Nanobody replacements against a ComEA family protein

The target, a ComEA family DNA-binding protein from Wohlfahrtiimonas, posed a problem of mixed chemistry. Its site set nonpolar side chains among polar and acidic ones, beside a loop with exposed backbone. A binder had to cover the greasy parts without burying polar groups that lacked partners.

Target sequence: MKIIKIATFLLATLGFISTASALNINTADAPTLSAELKGIGMTKAEAIVSFRTEHGPFSEPNDLIAVPGIGPKIIEMIQDQITFEDTNTAVSEPAQ

Starting nanobody: EVQLVESGGGLVQAGGSLRLSCVASGITIENDQVAWYRQPPGNERDWVATIALGRTAYADSVKGRFTVSRDNAKNTLYLQMNSLEPEDTATYYCWDYDRDIWGQGTLVTVSS

Co-folded model of the target and the binder:
Amino acid sequence: MKIIKIATFLLATLGFISTASALNINTADAPTLSAELKGIGMTKAEAIVSFRTEHGPFSEPNDLIAVPGIGPKIIEMIQDQITFEDTNTAVSEPAQ
Amino acid sequence: EVQLVESGGGLVQAGGSLRLSCVASGITIENDQVAWYRQPPGNERDWVATIALGRTAYADSVKGRFTVSRDNAKNTLYLQMNSLEPEDTATYYCWDYDRDIWGQGTLVTVSS
Repeated sequence: MKIIKIATFLLATLGFISTASALNINTADAPTLSAELKGIGMTKAEAIVSFRTEHGPFSEPNDLIAVPGIGPKIIEMIQDQITFEDTNTAVSEPAQ
Repeated sequence: EVQLVESGGGLVQAGGSLRLSCVASGITIENDQVAWYRQPPGNERDWVATIALGRTAYADSVKGRFTVSRDNAKNTLYLQMNSLEPEDTATYYCWDYDRDIWGQGTLVTVSS
């Protein structure tokens, strides 16, 4: 993870190294969720991954109430540590 | 014995409304994480809505049409279903996560 301040490309968001701290609740794997989130052990992390895989992505912190074992207290503890979308706006994936 | 019993299902026309009830016996659900799930014919059980204390969450397919609520004096969980569509046809179950108990289900059929 090298910080490349390619200011010549004028990426106004380069001041954010969001990928290093972006804990996307919809894409992070269970070990990462367990390691980074307060009150989330491996069991709860696996429940998060299972739920989003089966029922679709979360849109906001309150949606996590749907995950078995994740109640209001846990949501309050982690809501500031998570995002629900990637902050990467580079679109460079050809279909195929 | 501890059990959850759903009721209120039935046949309803598209666009109509139903209110489902889930009455808990032998336990108090006030502080539990409780949810509604549904199983469409021939398909897997899908999450619908959850309530825990003062927080609620809904599946995208039902947001704005369904409301989960709880009457603690009656020890009952409710699901108000409005603007019903044929795709809402399913057996609806309530689930108490803290106790790991499911109800027996109540069938909702939405005709076009």

All structures and binding outcomes were computed, and none was measured at the bench. Numbering runs sequentially along each chain, without antibody conventions.

In the starting model, binder Gln33 in CDR1 hydrogen-bonded to the backbone of target Ile65, Val67, Gly69 and Ile70. CDR2 lay across the target's helical residues, framework Trp47 rested on target Phe51, His55 and Ala66, and Tyr97 in CDR3 met target Pro68. Each mutant was built on the reference, the best design so far, and replacements always refer to the binder.

1. With Gln33 to Leu and Ala57 to Arg, the complex was predicted to form far less readily. No reliable pose emerged. Leucine cannot make glutamine's hydrogen bonds to the target backbone, and arginine may have crowded the spot in CDR2 where alanine had met target Asp63.

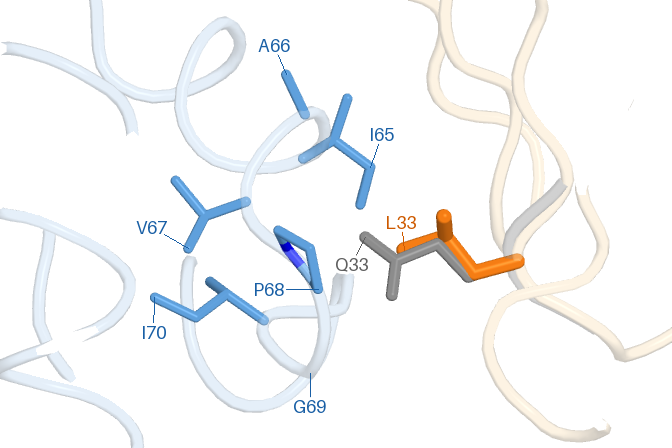
Gln33 to Leu overlaid on the reference pose near target Ile65 to Ile70, with the old side chain gray, the new one orange and target residues blue. Dashes in these pictures mark polar contacts in a single prediction; the text goes by what most predictions agree on, which may be fewer bonds.

2. The mutant with Gln33 to Trp and Trp95 to Leu performed far worse than the reference in the calculation, and could not be placed with confidence. Binder Trp95 in CDR3 had made no steady contact, so suspicion fell more on exchanging the hydrogen-bonding amide for a bulky ring.

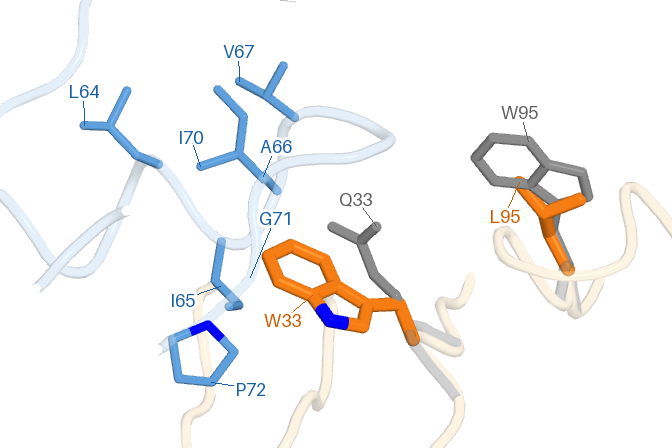
Gln33 to Trp and Trp95 to Leu overlaid on the reference pose near target Ile65, Val67 and Ile70.

3. Leu53 to Gly with Asp100 to Asn was predicted to be beneficial, and this mutant became the reference. In CDR2, leucine had packed against target Pro72, which glycine only grazed; position 100 in CDR3 had no steady contact either way. The contacts did not explain the gain, though a more flexible loop might have contributed.

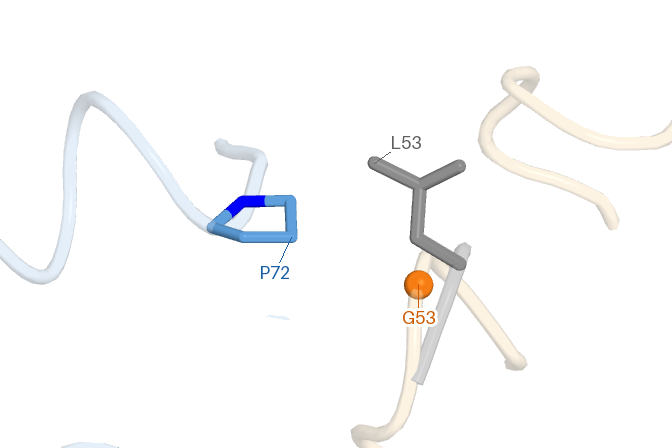
Leu53 to Gly beside target Pro72.

4. After Glu30 to Ser and Arg55 to Leu, the binder was expected to hold the target more tightly, and both replacements were kept. Leucine gave up arginine's hydrogen bond to target Asn62 and its contact with Ile75, but still packed against Asn62, Ile65 and Pro72. Binder Ala57 now reached target Ile65 too. A compact nonpolar side chain plausibly suited this largely nonpolar patch, although position 30 in CDR1, without steady contacts, could have helped indirectly.

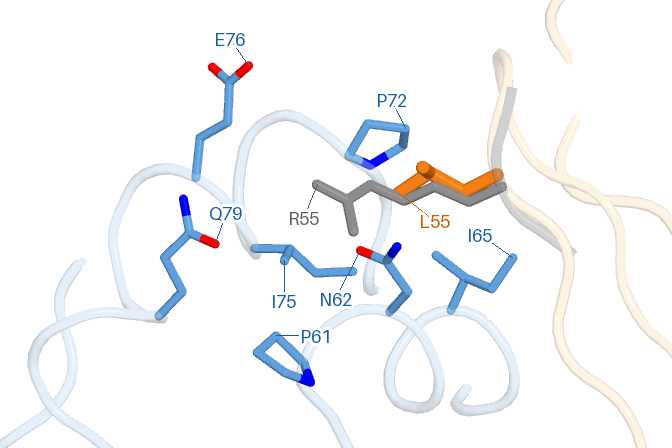
Arg55 to Leu among target Asn62, Ile65, Pro72 and Ile75.

5. Gly54 to Asp, Tyr97 to Met and Arg99 to Asn gave a binder modelled as tighter again, which became the new reference. Methionine took over tyrosine's packing against target Pro68, while positions 54 and 99 made no steady contact before or after. The flexible thioether may have fitted the proline ring better, but credit could not be divided among the three.

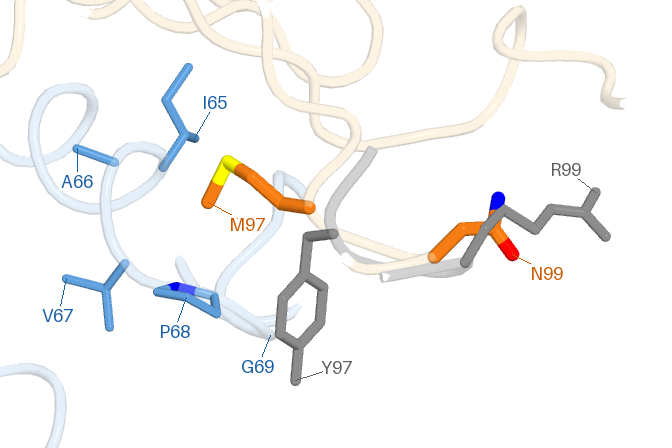
Tyr97 to Met and Arg99 to Asn, with target Pro68 and its neighbors.

6. Ile51 to Asn, Gly53 to Tyr and Leu55 to Phe seemed strongly to disfavor the predicted complex, leaving no credible pose. Two rings entered CDR2 near target Pro72, and a polar group replaced an isoleucine that had only brushed target Ile65. Crowding or a disturbed loop could have been responsible.

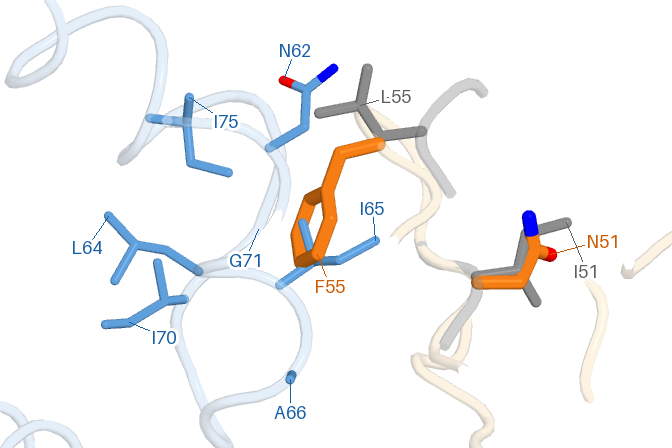
Leu55 to Phe and Ile51 to Asn overlaid on the reference pose near target Asn62, Ile65 and Ile75.

7. With Thr50 to Val and Ala52 to Val, the complex was expected to form less readily. Val50 kept threonine's contacts with target Ile65 and Ala66, Val52 reached Pro72 as well as Ile65, and binder Lys63 gained a salt bridge to target Glu60. The added contacts did not account for the decline; the lost hydroxyl or extra bulk may have altered the fit.

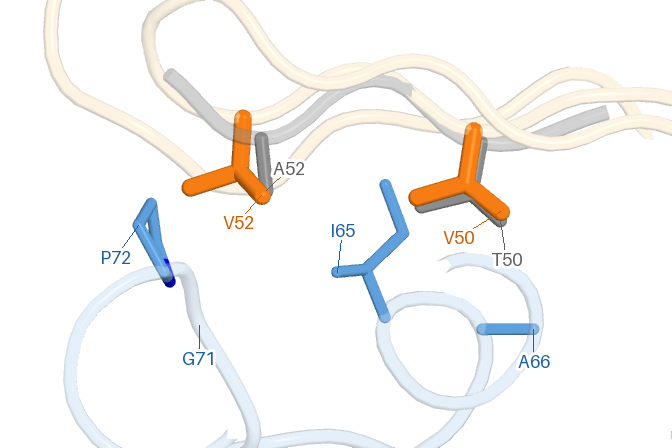
Thr50 to Val and Ala52 to Val against target Ile65, Ala66 and Pro72.

8. The mutant carrying Ile51 to Tyr and Ala57 to Val fared far worse than the reference in the prediction. Position 51 still only skimmed target Ile65, and position 57 still packed against target Asp63 and Ile65. Unchanged contacts offered no explanation, though the larger side chains might have strained CDR2.

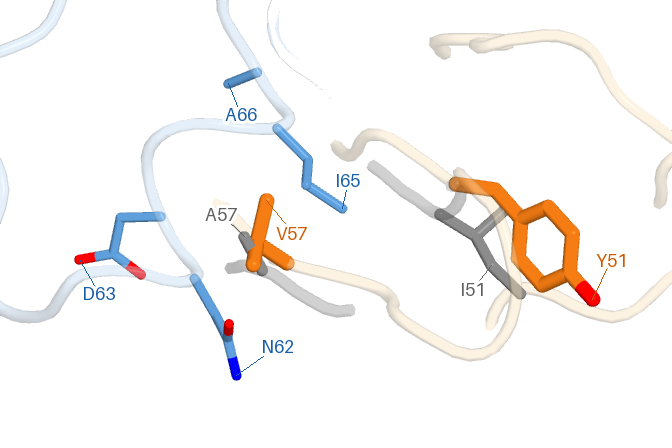
Ala57 to Val and Ile51 to Tyr near target Asp63 and Ile65.

9. Leu55 to Pro with Met97 to Thr was computed to be highly detrimental. Proline kept target Asn62 and Pro72 but lost Ile65, and threonine scarcely reached target Pro68. Shortening both side chains presumably thinned the nonpolar packing in two places, and proline may also have constrained the loop.

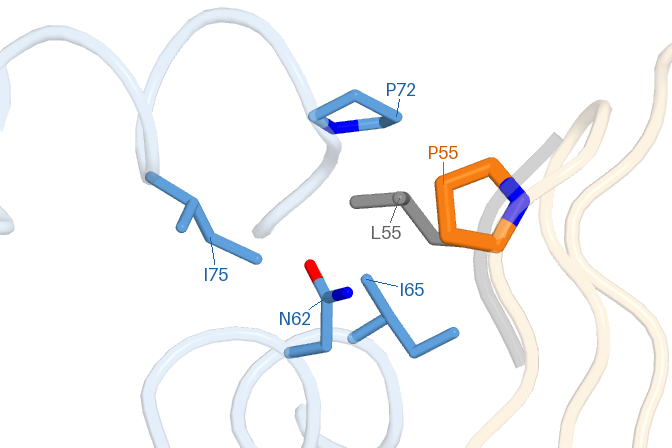
Leu55 to Pro near target Asn62, Ile65 and Pro72.

10. Following Gln33 to Met and Thr50 to Ile, binding was predicted to be much weaker, with no dependable pose. Methionine is close to glutamine in size but cannot donate hydrogen bonds to the target backbone. Isoleucine also added bulk where threonine had sat against target Ile65 and Ala66.

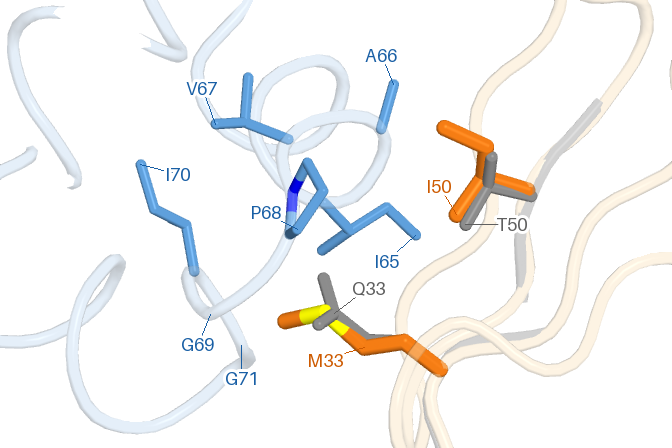
Gln33 to Met and Thr50 to Ile overlaid on the reference pose near target Ile65 to Gly71.

11. Gln33 to Lys and Leu55 to Trp gave a binder modelled as much looser. Lysine hydrogen-bonded to the backbone of target Ile65, Val67 and Ile70 but missed Gly69, while tryptophan extended leucine's contacts to target Ile75 and Glu76. Binder Asp46 lost its hydrogen bond to target His55, and binder Ala57 its contact with target Ile65, suggesting that the larger residues had shifted the interface.

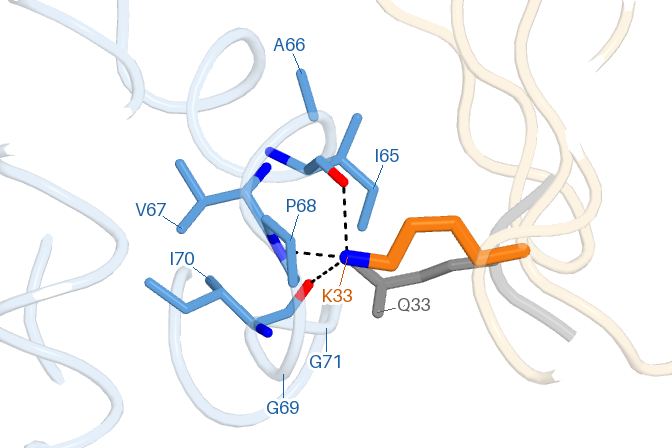
Gln33 to Lys beside target Ile65, Val67, Gly69 and Ile70.

12. Thr50 to Ser with Leu55 to Glu appeared to work heavily against complex formation in the model. Serine held target Ile65 but lost Ala66. Glutamate kept leucine's partners and hydrogen-bonded to target Asn62, yet a carboxylate against target Ile65 and Pro72 probably carried a cost in lost hydration.

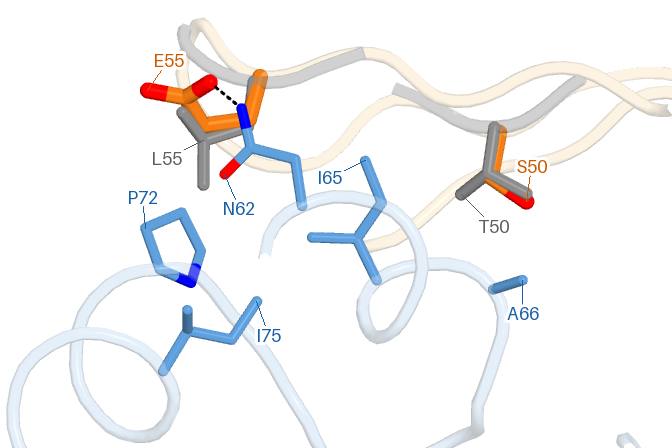
Leu55 to Glu and Thr50 to Ser near target Asn62, Ile65, Ala66 and Pro72.

13. With Leu55 to Ser and Thr56 to Phe, the complex was predicted to form less readily. Serine retained only target Ile65, and phenylalanine, like threonine, made just glancing contact with target Asn62 and Ile65. Binder Tyr37 gained packing against target His55, apparently too little to offset the lost coverage.

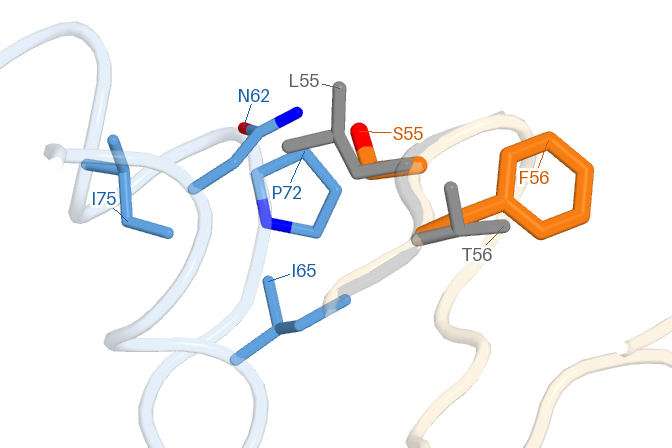
Leu55 to Ser and Thr56 to Phe near target Asn62, Ile65 and Pro72.

14. The mutant with Thr56 to Tyr and Ala57 to Phe did far worse than the reference in the calculation and found no convincing pose. Position 56 had been peripheral, whereas alanine had packed directly against target Asp63 and Ile65, making the ring at 57 the likelier obstacle.

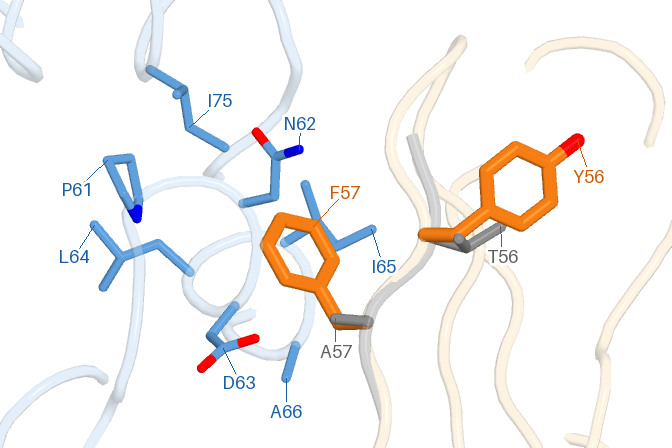
Ala57 to Phe and Thr56 to Tyr overlaid on the reference pose near target Asn62, Asp63 and Ile65.

15. Ala52 to Gly with Thr56 to Arg was predicted to be about neutral, so the reference stood. Alanine's packing against target Ile65 faded to light contact with Ile65 and Pro72, arginine only brushed Ile65, and binder Ala57 lost that residue. These contacts seemed dispensable, unless the two replacements offset each other.

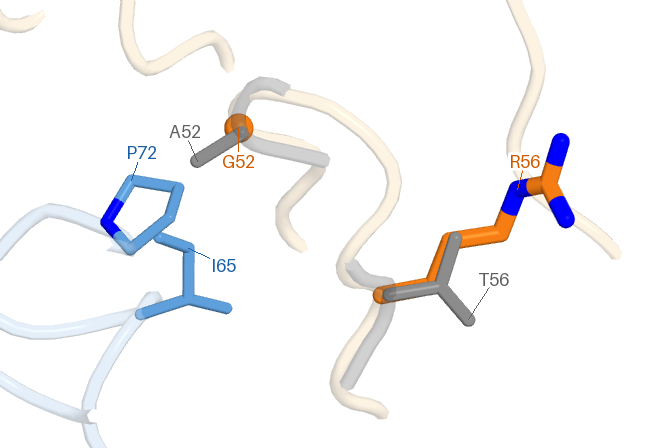
Ala52 to Gly and Thr56 to Arg near target Ile65 and Pro72.

16. After Ala52 to Asn and Met97 to Asn, the binder was expected to hold the target far less tightly. Asn52 packed against target Ile65 and Pro72, and Asn97 against Pro68, putting polar amides on nonpolar surfaces, probably at a price. Binder Gln33 also lost its hydrogen bond to target Ile70.

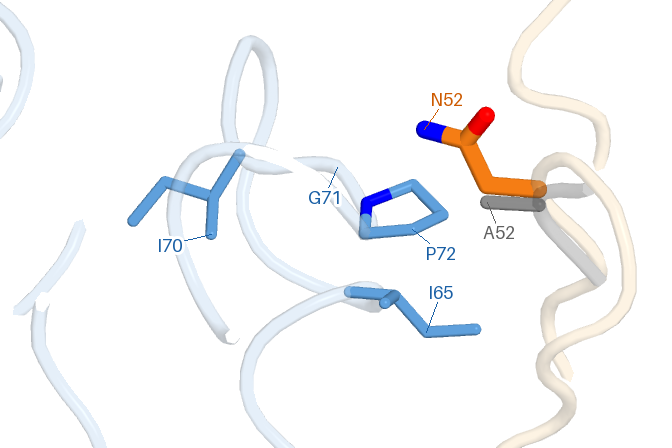
Ala52 to Asn near target Ile65, Ile70 and Pro72.

17. Thr50 to Tyr and Ile51 to Val gave a binder predicted to be far looser, with no trustworthy pose. Trimming the marginal isoleucine was conservative, so the likelier cause was a ring too large for threonine's place against target Ile65 and Ala66.

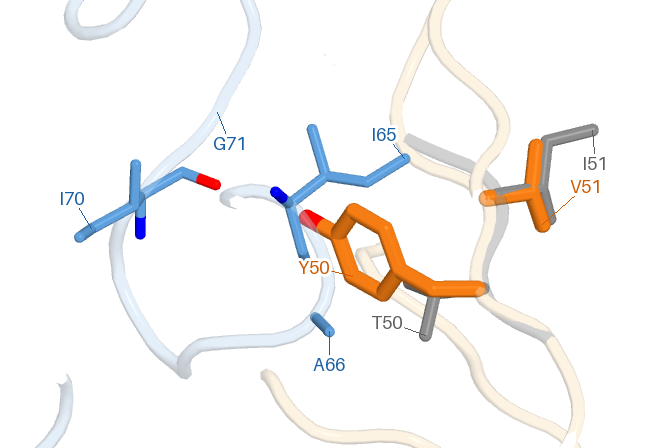
Thr50 to Tyr and Ile51 to Val overlaid on the reference pose near target Ile65 and Ala66.

The best design overall was mutant 5, with a confidently modelled interface and predicted binding far better than at the start. It carried Glu30 to Ser, Leu53 to Gly, Gly54 to Asp, Arg55 to Leu, Tyr97 to Met, Arg99 to Asn and Asp100 to Asn.

Final sequence: EVQLVESGGGLVQAGGSLRLSCVASGITISNDQVAWYRQPPGNERDWVATIAGDLTAYADSVKGRFTVSRDNAKNTLYLQMNSLEPEDTATYYCWDMDNNIWGQGTLVTVSS

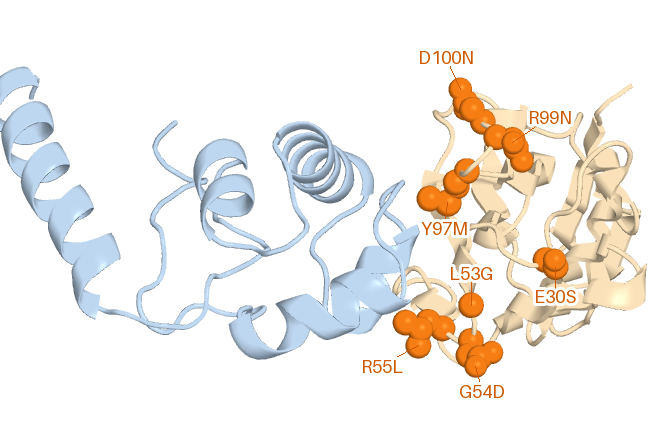
The final complex, with the target pale blue, the binder pale orange and side chains that differ from the start as orange spheres.

Since replacements always came in groups, the preferences at each position remained inferences. The predictions favored glutamine at binder position 33, hydrogen-bonded to the target backbone and flanked by closely fitted packing. Around target Ile65, they favored threonine at 50, alanine or glycine at 52, alanine at 57, and a medium aliphatic leucine at 55 that also covered target Asn62 and Pro72. Target Pro68 was best served by nonpolar Met97, alongside binder Trp95. Framework Trp47 and Asp46, never varied, completed the interface around target His55.

The predictions argued against replacing binder Gln33, enlarging positions 50, 52 or 57, placing rings, proline or an acid at 55, and putting short polar side chains at 55 or 97. Extra contacts alone were no guide: the favored binder satisfied the target's exposed backbone and covered its nonpolar residues without crowding them.